# A minibinder against LprA: variants at the interface

The binder covered a surface of Mycobacterium tuberculosis lipoprotein LprA where strands, loops and a short stretch of helix meet. Leucine, valine, phenylalanine and isoleucine side chains lay there among polar residues and arginines.

Target sequence: CSTEGDAGKASDTAATASNGDAAMLLKQATDAMRKVTGMHVRLAVTGDVPNLRVTKLEGDISNTPQTVATGSATLLVGNKSEDAKFVYVDGHLYSDLGQPGTYTDFGNGASIYNVSVLLDPNKGLANLLANLKDASVAGSQQADGVATTKITGNSSADDIATLAGSRLTSEDVKTVPTTVWIASDGSSHLVQIQIAPTKDTSVTLTMSDWGKQVTATKPV

Starting binder, 64 residues: QNFPELEGFDPAYYFNLFLDALGELLSSPLEEDEEIVRRYEEIFKNTPMHFLIDPLRKIRRARQ

Folding the sequences together gives this model.
């Protein structure tokens, strides 16, 4: 940096450090999330997101020795919302969708949604962090009761489609405004991510209990 | 890296069609169930998502 005066030099250094801080924090969070073997997740959707019928979800997932997930979701079915419980185990998705309290085997769950993608180190949440563009630190915040650094940027619509199992934007939209909250407690875990596929919509995923182990048996 | 078997095929489209079928069943009189199910079975029958036929049939039977 050339000398412009103390205030100017400090400002340039702080801006350079802030950009370096975003890249460094994202790398640390990417590395941390690549190592996450399980977690609790909550999903909330605001507005009408293209191709996304899940509007709310809460559940647990772990990927060792194989992917297991359990939880509940709210889905748009016709012009109404329907609640469903789910168990993903042995590669099959079981749910009481359409028959509350009675589980049906929906077969090869990966064909409906590949639950393994969420924690996949190359296609999941870690991949979104690694590929976040135009990233900058937007401050410090509490998110889900955890001290975090907030980072804003843009995700590729294709990366989001890989994670979501469907494209959440029209074909002509290539990037999606994205905000991430990275734990500042030394873990560098992703605590919350919010995307805005369109101006009036958002999809928010909140994570906790990183490293938890989840077991389940097929309910049928 | 994309999975080749999924390029050009959109599983979410078919699962959303399944949700549409469910919506029709839940909002329609029971006597329409067989026609609704038959129509959606034809849609799924020759696709990789044909396994959605059995859950749909089970839901119809439970409504009876």
């Amino acid at each position: 940096c050339s000398t412009e005066g103390d205030a100017g030099k400090a400002s340039d250094t702080a801006a350079t450090a802030s950009n370096g801080d975003a890249a460094m924090l994202l790398k640390q969070a990417t590395d941390a999330m690549r190592k996450v073997t399980g977690m609790h997740v909550r999903l909330a959707v605001t507005g009408d997101v293209p191709n996304l019928r899940v509007t709310k979800l809460e559940g647990d997932i772990s990927n060792t020795p194989q992917t297991v997930a359990t939880g509940s979701a709210t889905l748009l079915v016709g012009n109404k919302s329907e609640d469903a419980k789910f168990v993903y185990v042995d590669g099959h998705l079981y749910s009481d969708l359409g028959q509350p309290g009675t589980y049906t085997d929906f077969g090869n769950g990966a064909s409906i949604y590949n639950v393994s993608v969420l924690l996949d180190p190359n296609k999941g949440l870690a991949n979104l962090l690694a590929n976040l563009k135009d990233a900058s630190v937007a401050g410090s915040q509490q998110a889900d009761g955890v001290a975090t650094t907030k980072i804003t940027g843009n995700s590729s619509a294709d990366d989001i489609a890989t994670l979501a199992g469907s494209r959440l934007t029209s074909e002509d939209v290539k990037t999606v405004p994205t905000t991430v909250w990275i734990a500042s407690d030394g873990s560098s875990h992703l605590v919350q991510i919010q995307i805005a596929p369109t101006k009036d919509t958002s999809v928010t995923l909140t994570m906790s209990d990183w490293g938890k182990q989840v077991t389940a048996t097929k309910p049928v | 890296q994309n999975f080749p078997e999924l390029e050009g095929f959109d599983p979410a489209y078919y699962f959303n069609l399944f949700l549409d079928a469910l919506g029709e069943l839940l909002s329609s009189p029971l006597e329409e169930d067989e026609e609704i199910v038959r129509r959606y079975e034809e849609i799924f029958k020759n696709t990789p998502m044909h396994f959605l036929i059995d859950p749909l049939r089970k839901i119809r039977r439970a409504r009876q």

Every structure and outcome here was predicted by computation rather than measured.

At the start, the binder's first helix set F15 against target I112, F18 against target F106, L19 against target R53 and L75, and L22 against target V77, L97 and G98. Binder D20 formed a salt bridge with target R53. From the third helix, F51 and P55 also met target F106. Each variant was made from, and compared with, the top-ranked design at that point, called the parent.

## F3Q/F15L/M49T/K58T

F3Q/F15L/M49T/K58T scored about level with the parent and was not kept. The smaller L15 still reached target I112, T49 still met target S111, and Q3 only grazed LprA. T58 stayed against target T104 but lost the lysine's hydrogen bond to the backbone of target Y103.

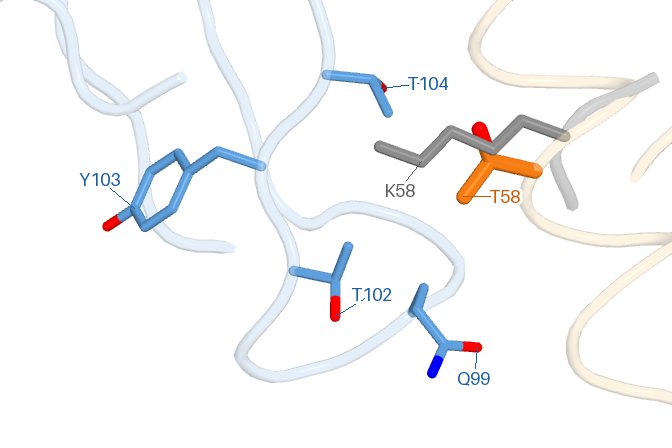
K58T, with the old side chain gray, the new one orange, and target Q99, T102, Y103 and T104 blue. Throughout, dashed lines are the polar contacts of just the one model drawn; the text follows the consensus of the predictions, so the two can differ.

## P4D/E32K

P4D/E32K came out slightly ahead in the prediction and became the parent. Neither loop position 4 nor second-helix position 32 had a lasting contact with LprA, before or after. Binder F15 and F18 gained contact with target L97, but any link to the changes was indirect.

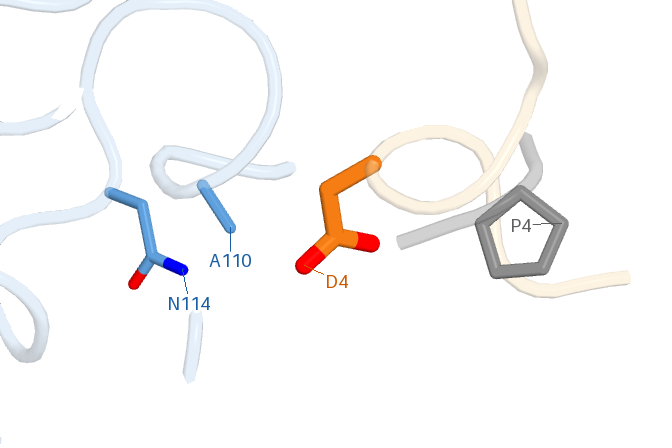
P4D with target A110 and N114, the old binder overlaid on the new pose.

## N16W/F51L/P55V/I59Q

With N16W/F51L/P55V/I59Q, the modelled interface deteriorated sharply. W16 spread across target N51, L52, R53 and S166, and V55 kept the proline's partners. However, F51 had covered target F106, G107, S111 and I112, whereas L51 only brushed G107. Q59 also loosened the hold on target G98 and Q99. Lost third-helix packing probably outweighed anything the tryptophan added.

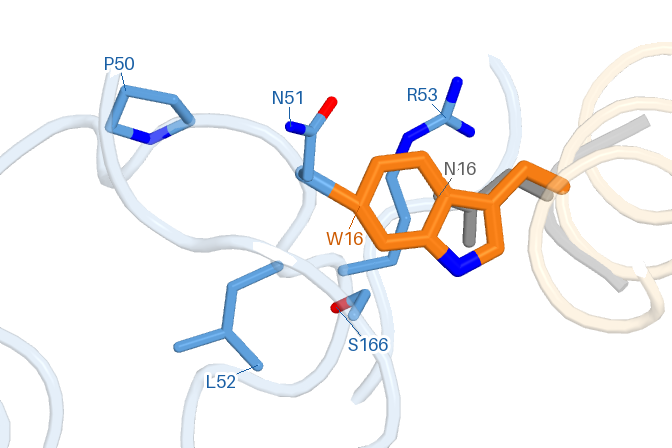
N16W with target P50, N51, L52, R53 and S166.

## D4P/E5K/F15W/D33S

D4P/E5K/F15W/D33S was predicted to boost binding and was carried forward, restoring the original P4. In the first helix, W15 kept target L97 and I112 and exchanged target L75 for F106. Nearby, binder D10 and N16 gained hydrogen bonds to target S166 and R53, respectively. The broader ring plausibly suited this hydrophobic patch, and the other changed positions stayed off the interface, although F15W was never tested alone.

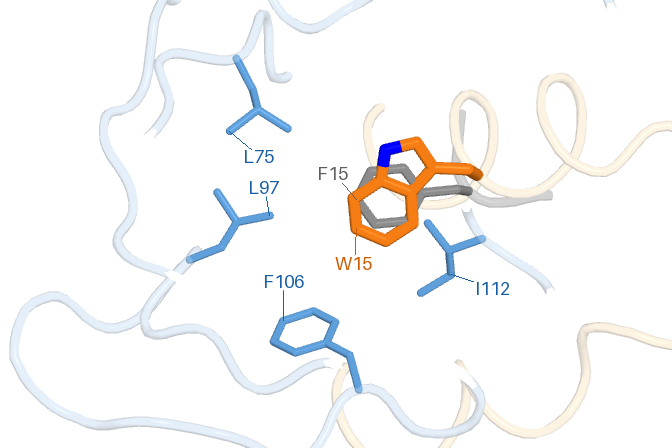
F15W with target L75, L97, F106 and I112.

## A12E/L52W

A12E/L52W scored below the parent. In the first helix, E12 added a salt bridge to target R167, which alanine had simply rested against. In the third, W52 turned glancing contacts with target F106 and I112 into fuller packing and a hydrogen bond to the F106 backbone. Losses elsewhere, including the bond between binder D10 and target S166, may have outweighed these gains.

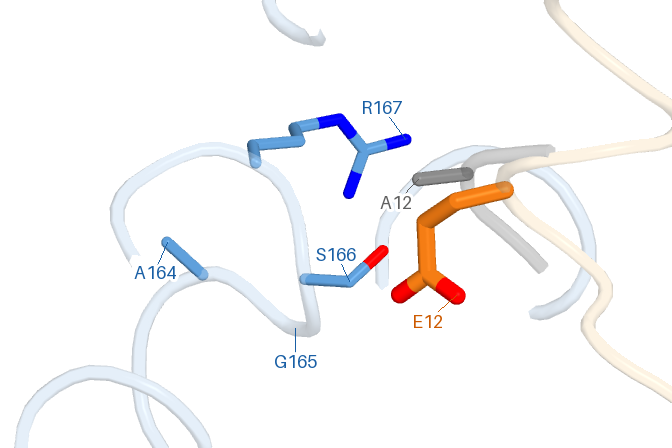
A12E with target A164, G165, S166 and R167.

## K5E/P11S

K5E/P11S left the prediction essentially unchanged, so the parent stayed. Binder position 5 remained off the interface. Early in the first helix, S11 formed a hydrogen bond to the backbone of target S111, which proline had only skimmed, but the pair showed no net benefit.

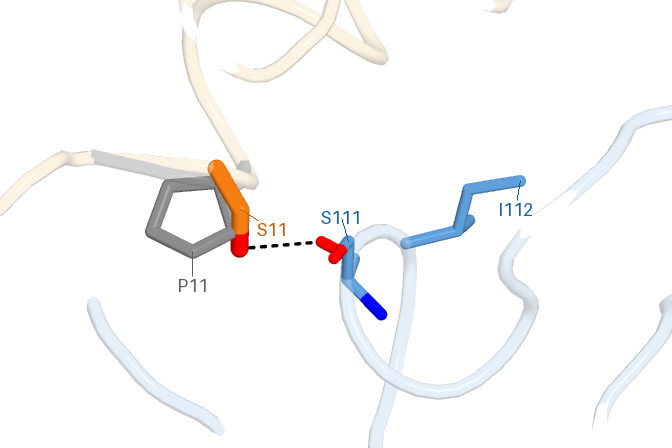
P11S with target S111 and I112.

## K5E/E41D

K5E/E41D came out behind in the prediction. Neither the loop residue nor the second-helix residue engaged LprA in either form, so direct contacts did not explain the result. Elsewhere, binder D10 lost its bond to target S166, and A12 moved from target R167 to S166.

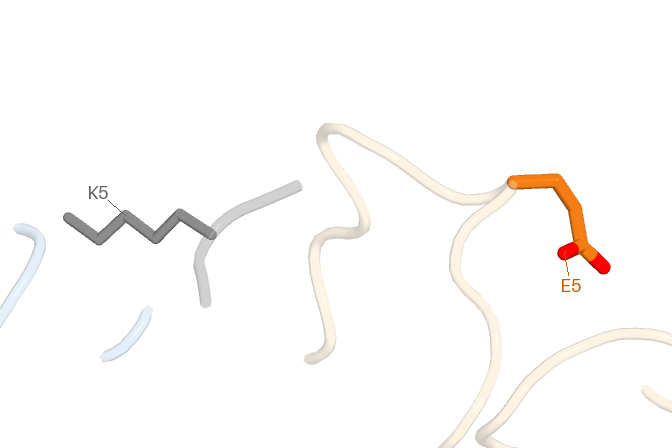
K5E, with the old binder overlaid on the new pose and no target residue near enough to draw.

## N16Q/A62Y

N16Q/A62Y roughly tied with the parent and was set aside. The longer Q16 lay against target N51 and R53 but gave up the asparagine's hydrogen bonds to them. Near the binder's C-terminus, Y62 kept target Q99 and added packing and a hydrogen bond at target P100. Gain and loss may have cancelled.

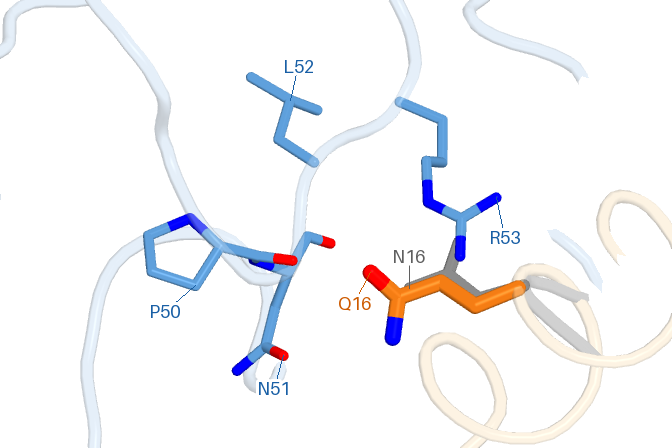
N16Q with target P50, N51, L52 and R53.

## N16T/F51Q

The modelled interface deteriorated with N16T/F51Q. T16 lost the hydrogen bonds to target N51 and R53 and scarcely reached the arginine. Q51 bonded to the backbone of target N108 but left target F106, S111 and I112. An amide was probably a poor substitute for a ring on that largely nonpolar surface, though either change could have been responsible.

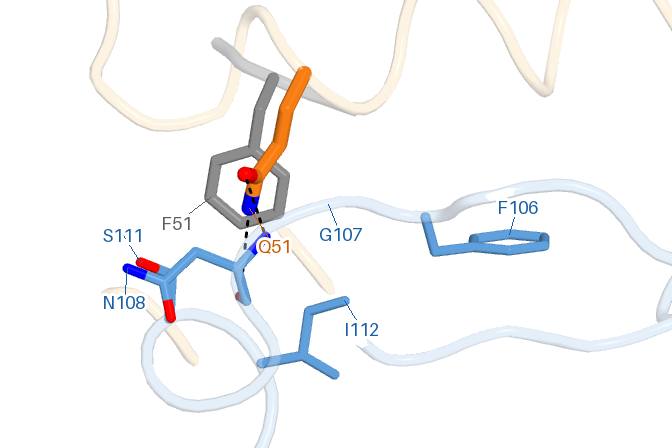
F51Q with target F106, G107, N108, S111 and I112.

## P11D/K32E

P11D/K32E made little difference to predicted binding and was not retained. D11, like the proline, only grazed target S111, and binder position 32 stayed clear of LprA. Such peripheral sites appeared to tolerate added negative charge.

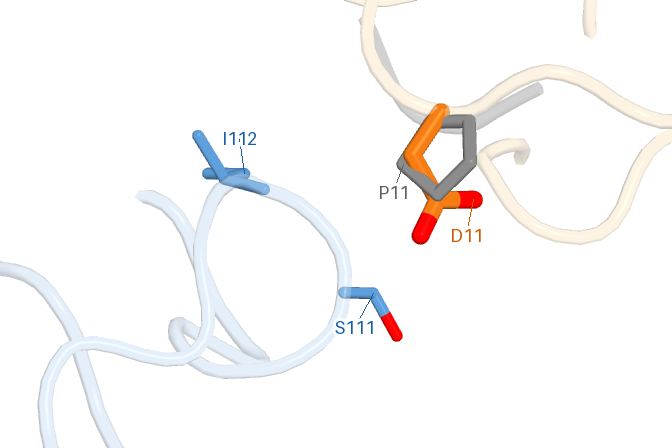
P11D with target S111 and I112.

## F18D/D20E/M49L/F51Y

F18D/D20E/M49L/F51Y scored far below the parent, and the binder could not be placed reliably. In the parent, F18 and F51 both met target F106, D20 paired with target R53, and M49 lay against target S111 and I112. Putting a charged aspartate beside target F106 was a plausible cause, but the four effects could not be separated.

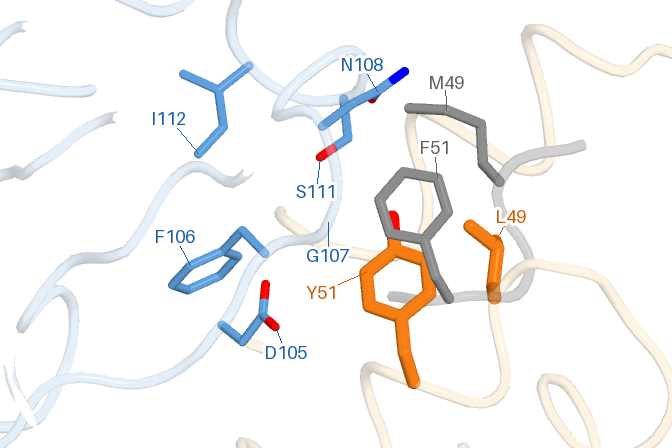
F51Y and M49L with target F106, G107, N108, S111 and I112.

## N16T/L22E

N16T/L22E was predicted to diminish binding greatly, leaving no dependable bound arrangement. Binder L22 had nestled against target V77, L97 and G98, where a carboxylate would probably shed water without finding a compensating partner. N16T may have added to the cost by removing the asparagine's hydrogen bonds.

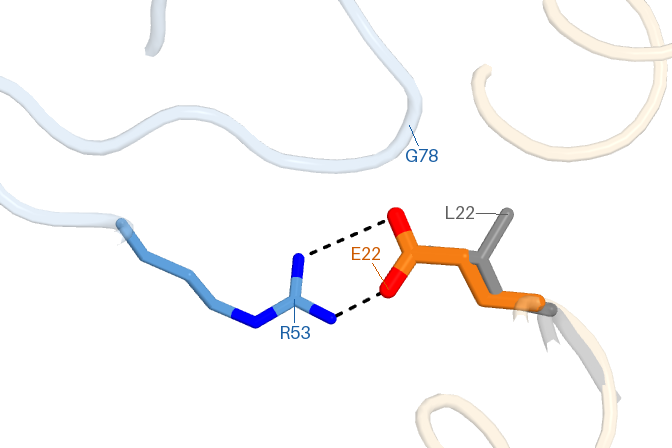
L22E with target R53 and G78, the old binder overlaid on the new pose.

## P11S/I53M

The modelled interface improved with P11S/I53M, which became the parent. S11 made only light contact with target S111 and I112, as proline had, and binder position 53 in the third helix stayed off the interface. The contacts offered no explanation. Since K5E/P11S had been neutral, M53 may have helped from within the binder, but neither change was isolated.

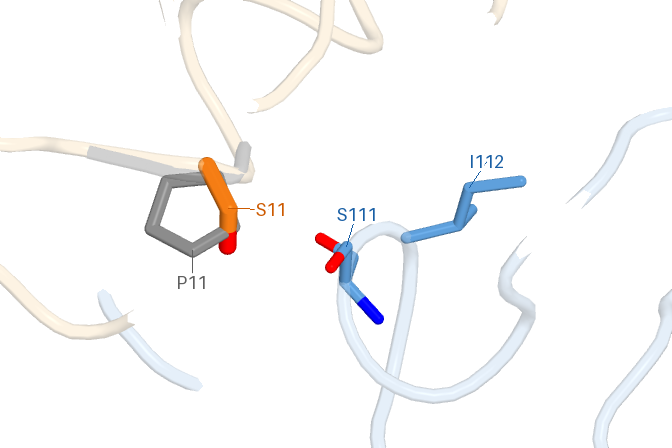
P11S with target S111 and I112.

## Q1V/K58E

Q1V/K58E scored on a par with the parent and was not adopted. The binder's previously free N-terminal residue now met target H92, while E58 rested on target T104 just as lysine had. That contact apparently did not require a positive charge.

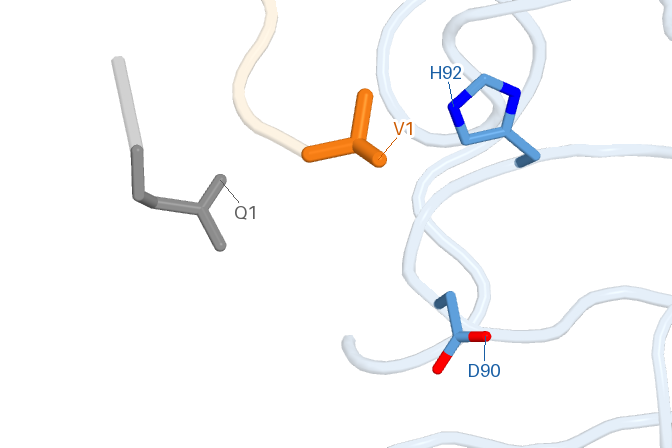
Q1V with target D90 and H92, the old binder overlaid on the new pose.

## L19Y/M49L

L19Y/M49L fell behind in the prediction. Y19 kept target R53 and L75, added V77 and L97, and formed a backbone hydrogen bond with target G78. Binder loop residue 49 switched from target I112 to S111. Meanwhile, binder W15 lost target L97, and F51 lost target S111 and I112, suggesting that the new contacts came at the expense of established aromatic packing.

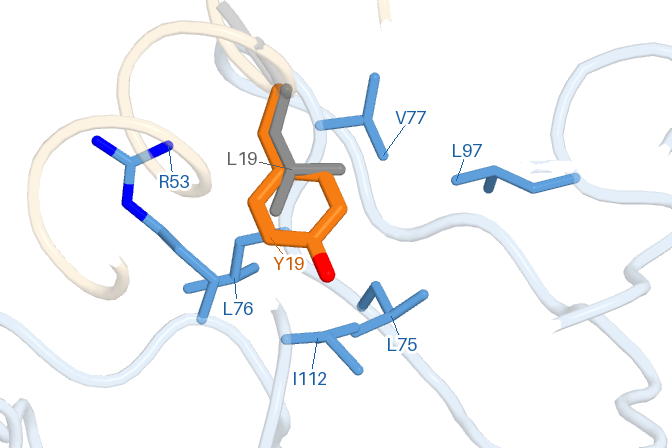
L19Y with target R53, L75, L76, V77, L97 and I112.

## L22H/P55L

L22H/P55L came out far behind in the prediction. H22 still met target V77 and L97, and L55 kept target F106 while adding Q99. Yet the binder shifted, and its D10 and N16 lost hydrogen bonds to target S166 and N51. A polar ring at position 22, extra bulk at 55, or both may have disturbed the fit.

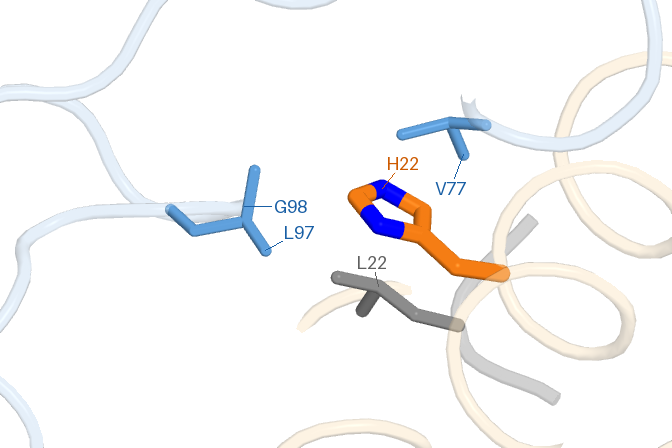
L22H with target V77, L97 and G98.

## N16E/F18I/L19I/L22A

Predicted binding diminished steeply with N16E/F18I/L19I/L22A, and no trustworthy placement emerged. These first-helix positions had supplied hydrogen bonds to target N51 and R53 and packing against target F106, L75, V77 and L97. Shrinking or reshaping the hydrophobic side chains while adding a charge probably removed too much of the matching surface.

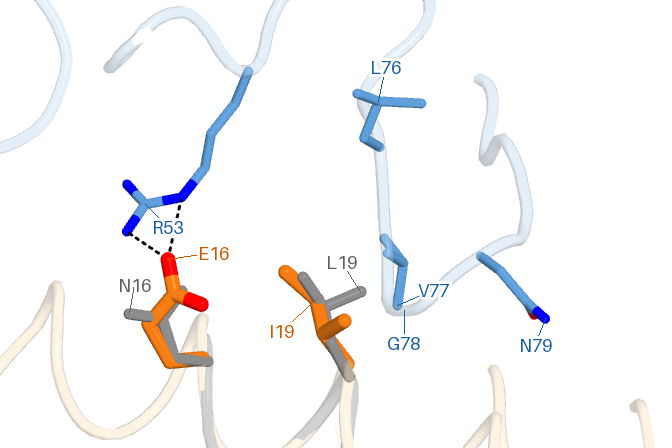
L19I and N16E with target R53, L76, V77, G78 and N79, the old binder overlaid on the new pose.

## The final design: E5K/P11S/F15W/E32K/D33S/I53M

The best design overall was the P11S/I53M variant, which also inherited E5K, F15W, E32K and D33S. It scored far above the start, and its interface was predicted with confidence.

Final sequence: QNFPKLEGFDSAYYWNLFLDALGELLSSPLEKSEEIVRRYEEIFKNTPMHFLMDPLRKIRRARQ

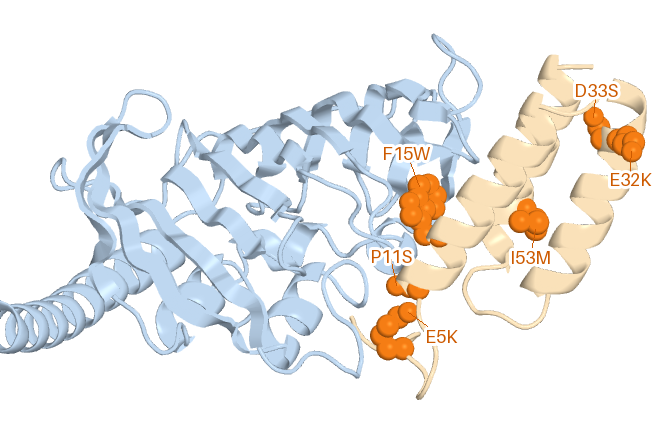
The final complex, with LprA pale blue, the binder pale orange and side chains that differ from the start as orange spheres.

## What LprA wants from a binder

The predictions favored an aromatic cluster around target F106 and I112, supplied by binder W15, F18 and F51. Beside it, they favored leucines at binder positions 19 and 22 against target L75, V77 and L97, with P55 and I59 seating the third helix. Polar residues bordered this core: binder N16 bonded to target N51 and R53, D20 paired with target R53, and D10 bonded to target S166.

Every variant that replaced binder F18, L19, L22, F51 or P55 scored below its parent, although each carried several changes. Charge or polarity at positions 18 and 22, and loss of the ring at 51, looked like the main things to avoid, whereas positions 11, 32 and 58 appeared permissive. Extra contacts did not reliably help, and the predictions favored keeping the hydrophobic core and its bordering hydrogen bonds intact together.